A minibinder against a putative glutamate–cysteine ligase

An aspartate stood out at the binding site, a charged residue on a helical face otherwise rich in alanine. Beside that helix lay a short strand and its flanking loops. The target was putative glutamate–cysteine ligase 2 from Actinomycetes, and its partner was a 63-residue minibinder. All structures and binding effects described here were computed, and none was measured.

Target sequence: MEEEFLLVDAESRAAVPLAREVLARVGGLPGGEVHGELHATQVEFASGVCTRVDELREQLTGGRRRLARAARDVGALLVPAGAPVLGGAPPPRLEDERFGRITELYRGQVADYQCCGCHVHVGVPDRETAVAVLNHLRPWLPTLLALSVNSPFAHGRDTGFGSWRMVEQSRFPGSGVPPRFASAAAYDAAVDRLVACGVVVDRGMSFWLARLSPRYPTVEVRAADTAATVDRAVAQAVLTRALVDRALADLAEGREGPDLDDQVLAAAVWTASRYGLDGPGVDPWRGVRVPATDLVAALARHVGITQVEAEDGGARMQRRLAAGPELSGVRGTMEAGAGGRAPGEAEVGGSGSENLVAVVDALAAACIGEPEPGNPPS

Starting binder sequence: MWYRMTYTFDTTDPKLVEKALEFFRDLVDFFERNVNARTFESEITVKRDGDKTNVRVYIEMEL

Predicted complex (target, then binder):
Amino acid sequence: MEEEFLLVDAESRAAVPLAREVLARVGGLPGGEVHGELHATQVEFASGVCTRVDELREQLTGGRRRLARAARDVGALLVPAGAPVLGGAPPPRLEDERFGRITELYRGQVADYQCCGCHVHVGVPDRETAVAVLNHLRPWLPTLLALSVNSPFAHGRDTGFGSWRMVEQSRFPGSGVPPRFASAAAYDAAVDRLVACGVVVDRGMSFWLARLSPRYPTVEVRAADTAATVDRAVAQAVLTRALVDRALADLAEGREGPDLDDQVLAAAVWTASRYGLDGPGVDPWRGVRVPATDLVAALARHVGITQVEAEDGGARMQRRLAAGPELSGVRGTMEAGAGGRAPGEAEVGGSGSENLVAVVDALAAACIGEPEPGNPPS
Amino acid sequence: MWYRMTYTFDTTDPKLVEKALEFFRDLVDFFERNVNARTFESEITVKRDGDKTNVRVYIEMEL
């Protein structure tokens, strides 16, 4: 499992380009790895291969805490938000030849693209099976997104969405739910076509919400915003694994993934990004509007889970804090640990911005909170 | 690791004092319920200085 995070200045809570300094301070991990992203304001933790939920929970908790400690040591906070809550100067990129090619291709489109996602890898036996599984996942990707929404604020403003990250990602060519593919060869031909059109820099670049991993024998689900808590990240992994397991069982019985209308699936993605769990979703089989919670219940029934918490990735948390009375002149300080200098008080500009400082602080704290004992099995 | 937050609000309007108290109580409840810290401490204080009122909340969490 891969999780992306924002780095923010501990005083202003604005995005800060300290990724290199943070990564240099993490040290060795007992499991998983840390990486940079295109922008110097982002860092990533990637877990190792996990076969148990408790193993994954331990690695994500450890990874988040190591990154958060390294961030603190350089005057920053690790923030699990799908988009930068507060504005700032355009981030410098990390120096890398491939990042240079990406920046030259997308120019202004990627200049402020600081979105943070969560990617789940599930092992599959071969590429033909992987494509057949991908076809089974297509109708469920909008519901996984709706459960993950954690970017209602971006650049100091209420976006009016649950996932602004998905709005931004949808602007790139070859985004959204991948096409249905008849074979691994058809999948490869589609990837080659995007490269030949010059709209991705190489075969390893994709904006699809699920794909075959270019590096690992896995299906990679990429629908979710980064999660506010470890438990919300684990929930995405559990549901994704359960969907893949059900797809494999269906394939063993000769049942293929449904042939669904691509425009209906695009509508479902947009609706999930707009409303999250707090309104409608689109039933991709019927092409009609239904309550988003009905789609969550349908997912739970499909994979044989009797209880799925109707909690999102963090958008409700952010909105609840931001919806408090707007009090002009509220000032806040946040400091971490014994021996740290108390940061100066900060007041961050923007419409309703005083509550957004509290939103950033809540996300930073929730990022590294104690995970609850596992949810009851369903 | 510890996170410590202090939020302050100054006003001369008694209705805004009540709104600030409501917001800071909601903020404390939100952190306590959603962060799952090992330890949690908080304090809300109100200080009057002439016609001005300072409302403050302190939140401390061991994580």

In the starting model, the binder's first strand formed backbone hydrogen bonds along the target from Arg331 to Gly337. Binder Tyr3, Met5, Tyr7, Phe31 and Leu63 lay against the target helix carrying the aspartate, Asp361. Each variant was made from, and compared with, the best design so far, called the reference.

1. Y7I was predicted to bind far worse. In the binder's first strand, Tyr7 had rested against target Gly332 and Ala358 and hydrogen-bonded to Asp361. Isoleucine has neither the reach of the ring nor its hydroxyl, which may explain the loss, although the variant could not be placed reliably on the target. The starting design remained the reference.

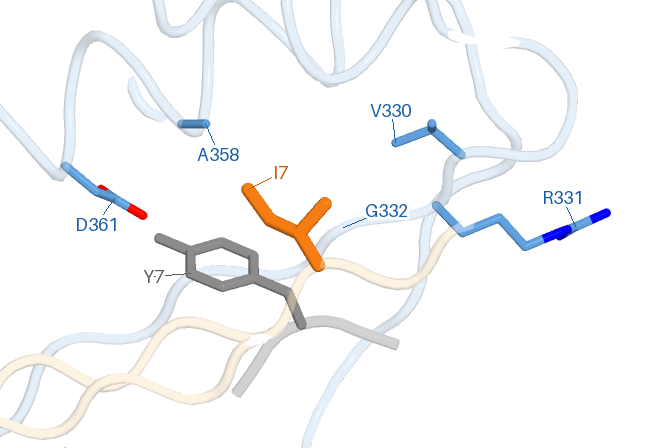
Y7I is shown near target Val330, Arg331, Gly332, Ala358 and Asp361, with the old side chain gray, the new one orange and the target's residues blue. Dashes in these pictures mark polar contacts in a single prediction; the text follows the consensus of the predictions, so the two can differ.

2. W2R, Y3F and N36D together came out behind in the prediction and were dropped. Binder Trp2 and Asn36 had made backbone hydrogen bonds with target Gly337 and Glu370, respectively, while binder Tyr3 lay among target Met334, Ala336, Ala364, Ala365 and Ile368. An aspartate at position 36 might have repelled Glu370, but the variant had no dependable model, and the three effects could not be separated.

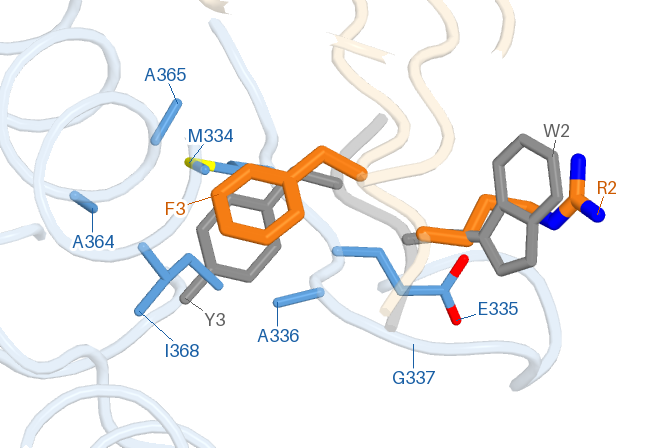
Y3F and W2R are shown with target Met334 to Gly337, Ala364, Ala365 and Ile368.

3. With M1S, K19S and L27F, the modelled interaction got weaker. The serines shortened binder Met1, which had touched target Arg69, and binder Lys19, which had reached from the helix to target Pro325. Phenylalanine enlarged a helix position that had only grazed target Leu321 and Ala358. Lost contact and crowding were both possible causes, since the new binding geometry was uncertain. The reference stood.

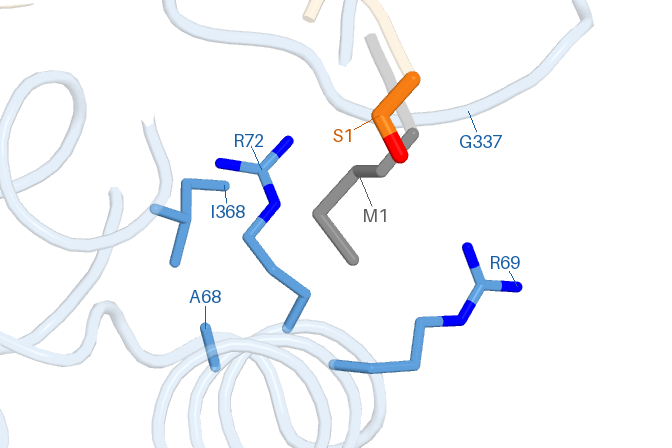
M1S is shown with target Ala68, Arg69, Arg72, Gly337 and Ile368.

4. W2Y, F23W and N36F were predicted to strengthen binding. In the binder's helix, Trp23 kept the contacts with target Gly324, Pro325 and Asn355 and exchanged Leu327 for Val330. In the binder's loop, Phe36 retained the backbone bond to target Glu370 and, in place of asparagine's side-chain hydrogen bond, spread onto Pro371 and Glu372. Binder Tyr2 preserved the backbone bond to target Gly337. Broader aromatic coverage plausibly helped, though no substitution was tested alone. All three entered the reference.

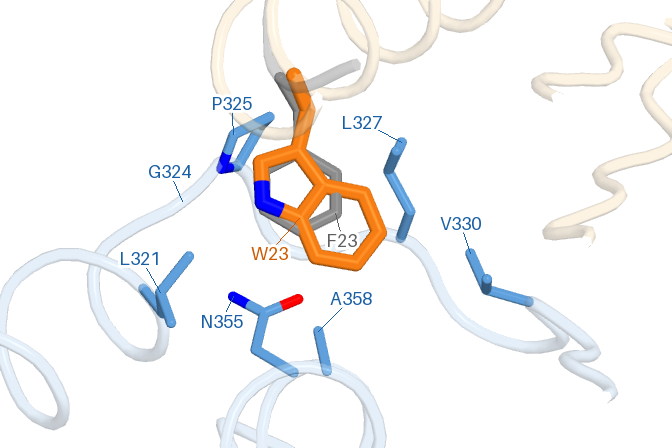
F23W is shown with target Leu321, Gly324, Pro325, Leu327, Val330, Asn355 and Ala358.

5. Y2E, R4E and T8F were predicted to destabilize the complex greatly and were not kept. These first-strand positions had paired with the backbone of target Gly337, Glu335 and Arg331, respectively, and binder Arg4 had also formed a salt bridge with Glu335. New negative charges near that glutamate may have disfavored the pairing, but no trustworthy arrangement emerged to confirm it.

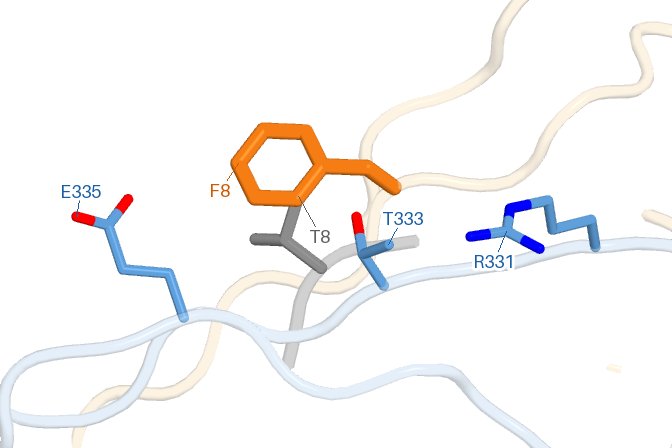
T8F is shown with target Arg331, Thr333 and Glu335.

6. L63P came out far behind in the prediction. Leu63, at the end of the binder's third strand, had covered target Ala365 and Ile368. Proline kept Ile368 and made a backbone hydrogen bond to target Arg65, but lost Ala365, as did binder Met61. Binder Met5 also left target Asp361. Poorer coverage of the target helix was a likely cause, and leucine stayed.

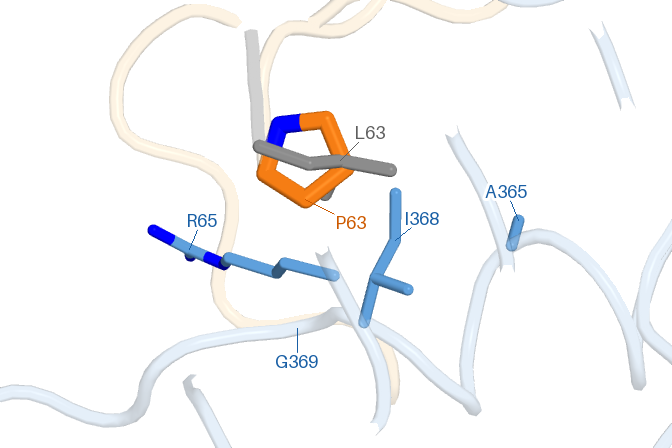
L63P is shown with target Arg65, Ala365, Ile368 and Gly369.

7. Y3E, F30R and F36L left predicted binding about the same. Binder Glu3 gave up part of tyrosine's nonpolar contact but formed a salt bridge with target Arg72. Binder Arg30 lost target Met317, Arg320 and Ala362 while hydrogen-bonding to Asn355 and the Leu321 backbone. Binder Leu36 only brushed the target loop from Glu370 to Glu372. New polar bonds may have offset the lost packing, and the reference was unchanged.

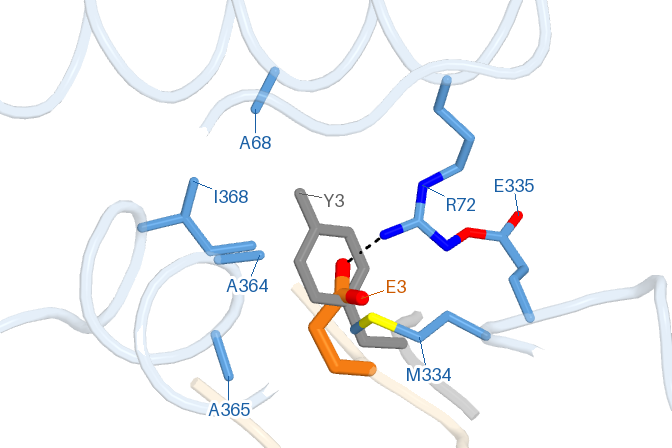
Y3E is shown with target Ala68, Arg72, Met334, Glu335, Ala364, Ala365 and Ile368.

8. R4E alone was predicted to weaken binding sharply. Binder Arg4 had formed a salt bridge with target Glu335 and a hydrogen bond to the Gly337 backbone. Reversing the charge presumably turned attraction into repulsion, although the variant's placement was unresolved. This substitution could by itself have accounted for the outcome of variant 5. Arginine was retained.

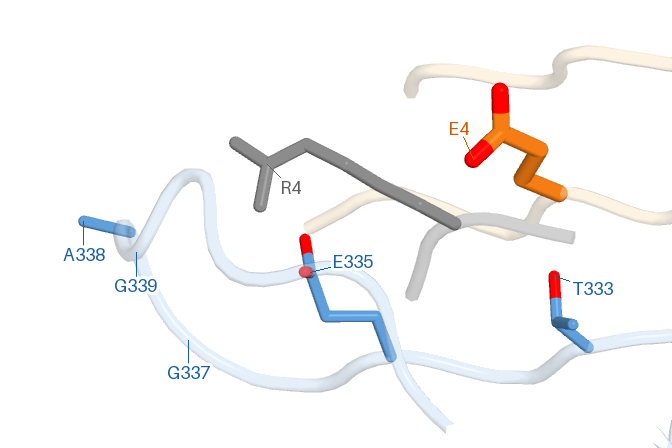
R4E is shown with the variant laid onto the earlier design's pose, beside target Thr333, Glu335, Gly337, Ala338 and Gly339.

9. The variant carrying F9L, D26E and F36Y was predicted to bind better. Binder Tyr36 kept the contacts with target Glu370, Pro371 and Glu372 and added a hydrogen bond to Glu372. In the binder's first strand, Leu9 held target Val330 but released Leu327, which binder Trp23 now touched. Helix position 26 made no lasting target contact with either side chain. The added hydroxyl offered a plausible but unisolated explanation, and all three substitutions were carried forward.

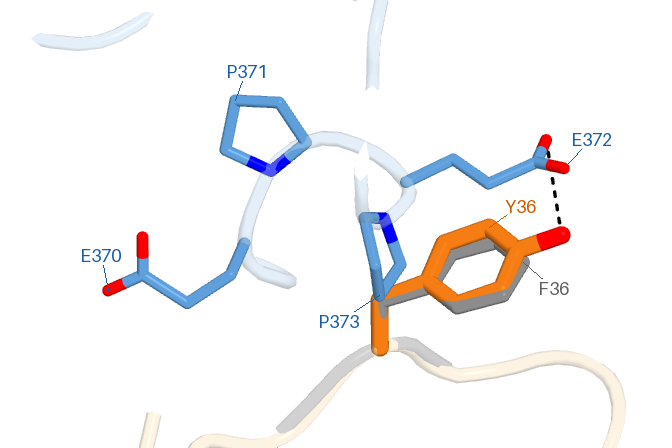
F36Y is shown with target Glu370, Pro371, Glu372 and Pro373.

10. With K19R, Y36G and L63Q, the modelled interaction became much weaker. Binder Gly36 kept only the backbone bond to target Glu370, and binder Gln63 lost target Ala365 and Arg65 and scarcely reached Ile368. Binder Arg19 traded contact with target Pro325 for a hydrogen bond to the Glu326 backbone. Each site surrendered nonpolar contact, so the cost may have been shared. None of these substitutions was kept.

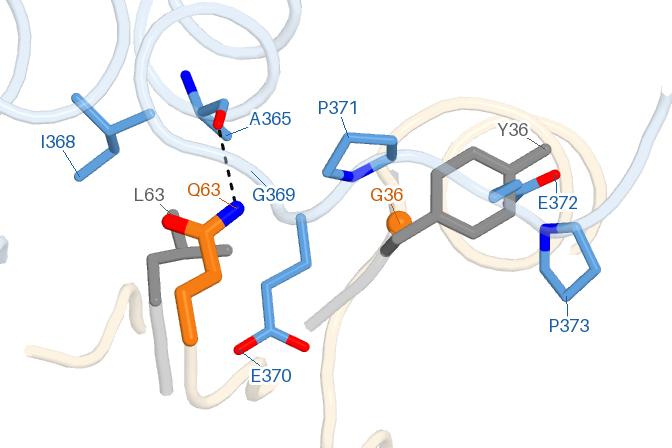
Y36G and L63Q are shown with target Ala365 and Ile368 to Pro373.

11. L9A made no appreciable difference to predicted binding. Binder Leu9 had leaned on target Val330, whereas alanine merely skimmed Gly329. Elsewhere, binder Met1 gained target Ile368 and binder Phe30 gained target Arg320. Either these contacts compensated or the leucine had contributed little. The reference kept Leu9.

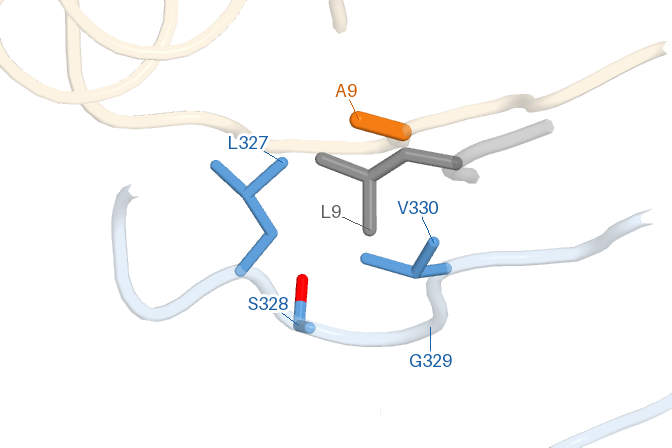
L9A is shown with target Leu327, Ser328, Gly329 and Val330.

12. L16Q was predicted to stabilize the complex. In the binder's helix, Leu16 had hardly reached target Leu327, but glutamine lay against Pro325 and hydrogen-bonded to the Glu326 backbone. The binder also shifted: its Thr6 paired with target Arg331 and its Tyr7 met target Leu327, while its Tyr2 left target Gly337 to Gly339. An amide suits exposed loop backbone, although the gain may also have come from the wider rearrangement. This variant became the reference.

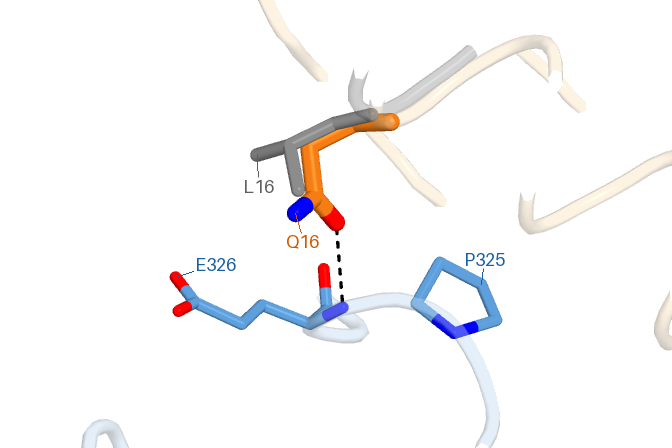
L16Q is shown with the old binder laid onto the new pose, beside target Pro325 and Glu326.

13. Y3L, A20G and F30G fell far behind in the prediction and were discarded. Binder Phe30 had covered target Met317, Leu321, Ala362 and Ala366, of which glycine only grazed Leu321. Binder Gly20 lost target Pro325, and binder Leu3 exchanged target Arg72 and Ala364 for Met334 and Ala336 as the binder moved. The glycines removed contact surface and may have loosened the binder's helix, but their share of the loss was not isolated.

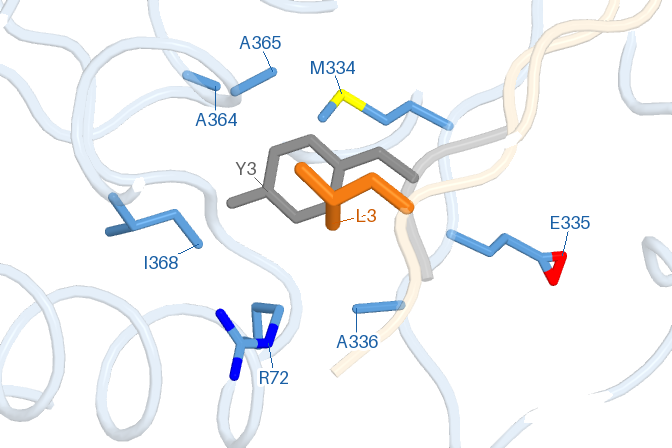
Y3L is shown with target Arg72, Met334 to Ala336, Ala364, Ala365 and Ile368.

14. R38Q was predicted to bind worse. Arg38, in the binder's second strand, had touched target Ser378, whereas glutamine made only glancing contact with Glu372. The binder shifted, separating its Thr6 from the backbone of target Arg331 and its Tyr7 from target Leu327 and Val330. The local contacts did not explain why this distant strand moved. Arg38 remained.

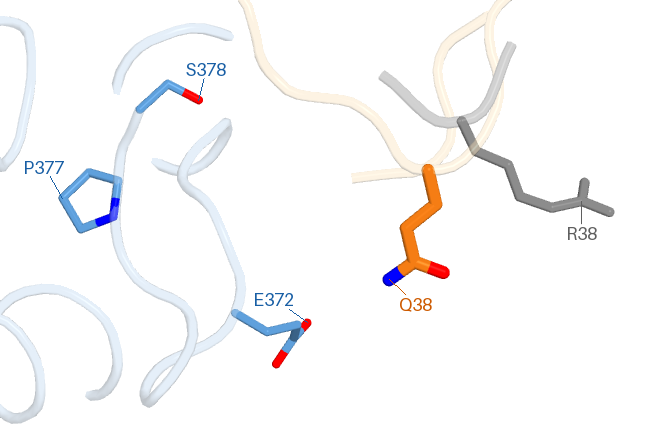
R38Q is shown with target Glu372, Pro377 and Ser378.

15. T12P, Q16I and E62D were predicted to weaken binding greatly. Binder Ile16 lost target Pro325 and the hydrogen bond to the Glu326 backbone, and a shift again cost binder Thr6 and Tyr7 their contacts around the target strand. This fitted a role for the glutamine amide. Binder positions 12, in a loop, and 62, in the third strand, had no persistent target contact before or after, but could have affected the fold. The reference was retained.

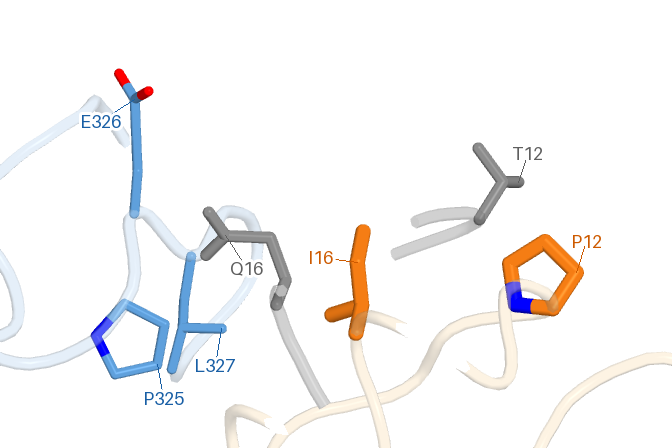
Q16I and T12P are shown with target Pro325, Glu326 and Leu327.

The best design overall was variant 12, which carried W2Y, F9L, L16Q, F23W, D26E and N36Y relative to the start. It was predicted to bind far better than the starting design, and its interface was modelled with confidence.

Final binder sequence: MYYRMTYTLDTTDPKQVEKALEWFRELVDFFERNVYARTFESEITVKRDGDKTNVRVYIEMEL

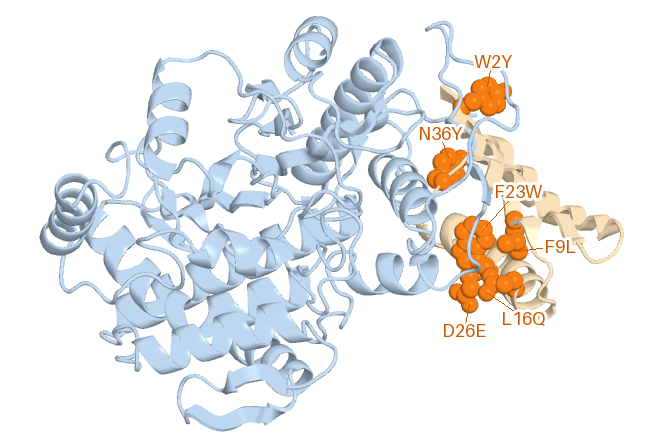
The whole final complex is shown with the target pale blue, the binder pale orange and the side chains that differ from the start as orange spheres.

The predictions favored a binder that paired its first strand with the target's backbone and covered the neighboring alanine-rich helix. Single substitutions gave the clearest support to binder Tyr7, hydrogen-bonded to target Asp361; binder Leu63, against target Ala365 and Ile368; and binder Gln16, bonded to the backbone of target Glu326. At binder position 4, arginine was strongly preferred to glutamate, although its salt bridge with target Glu335 was absent from the final model.

Combined substitutions gave less direct support to binder Trp23 over target Gly324, Pro325 and Leu327, and to an aromatic residue at binder position 36 beside target Pro371. Binder Tyr3 and Phe30 supplied broad contact, yet charged replacements that found polar partners were tolerated in a variant that also carried Leu36. Position 9 accepted alanine before the binder shifted. The predictions disfavored isoleucine at binder position 7, glutamate at 4, proline at 63 and glutamine at 38, as well as combinations that removed the amide at 16 or reduced interface rings to glycine.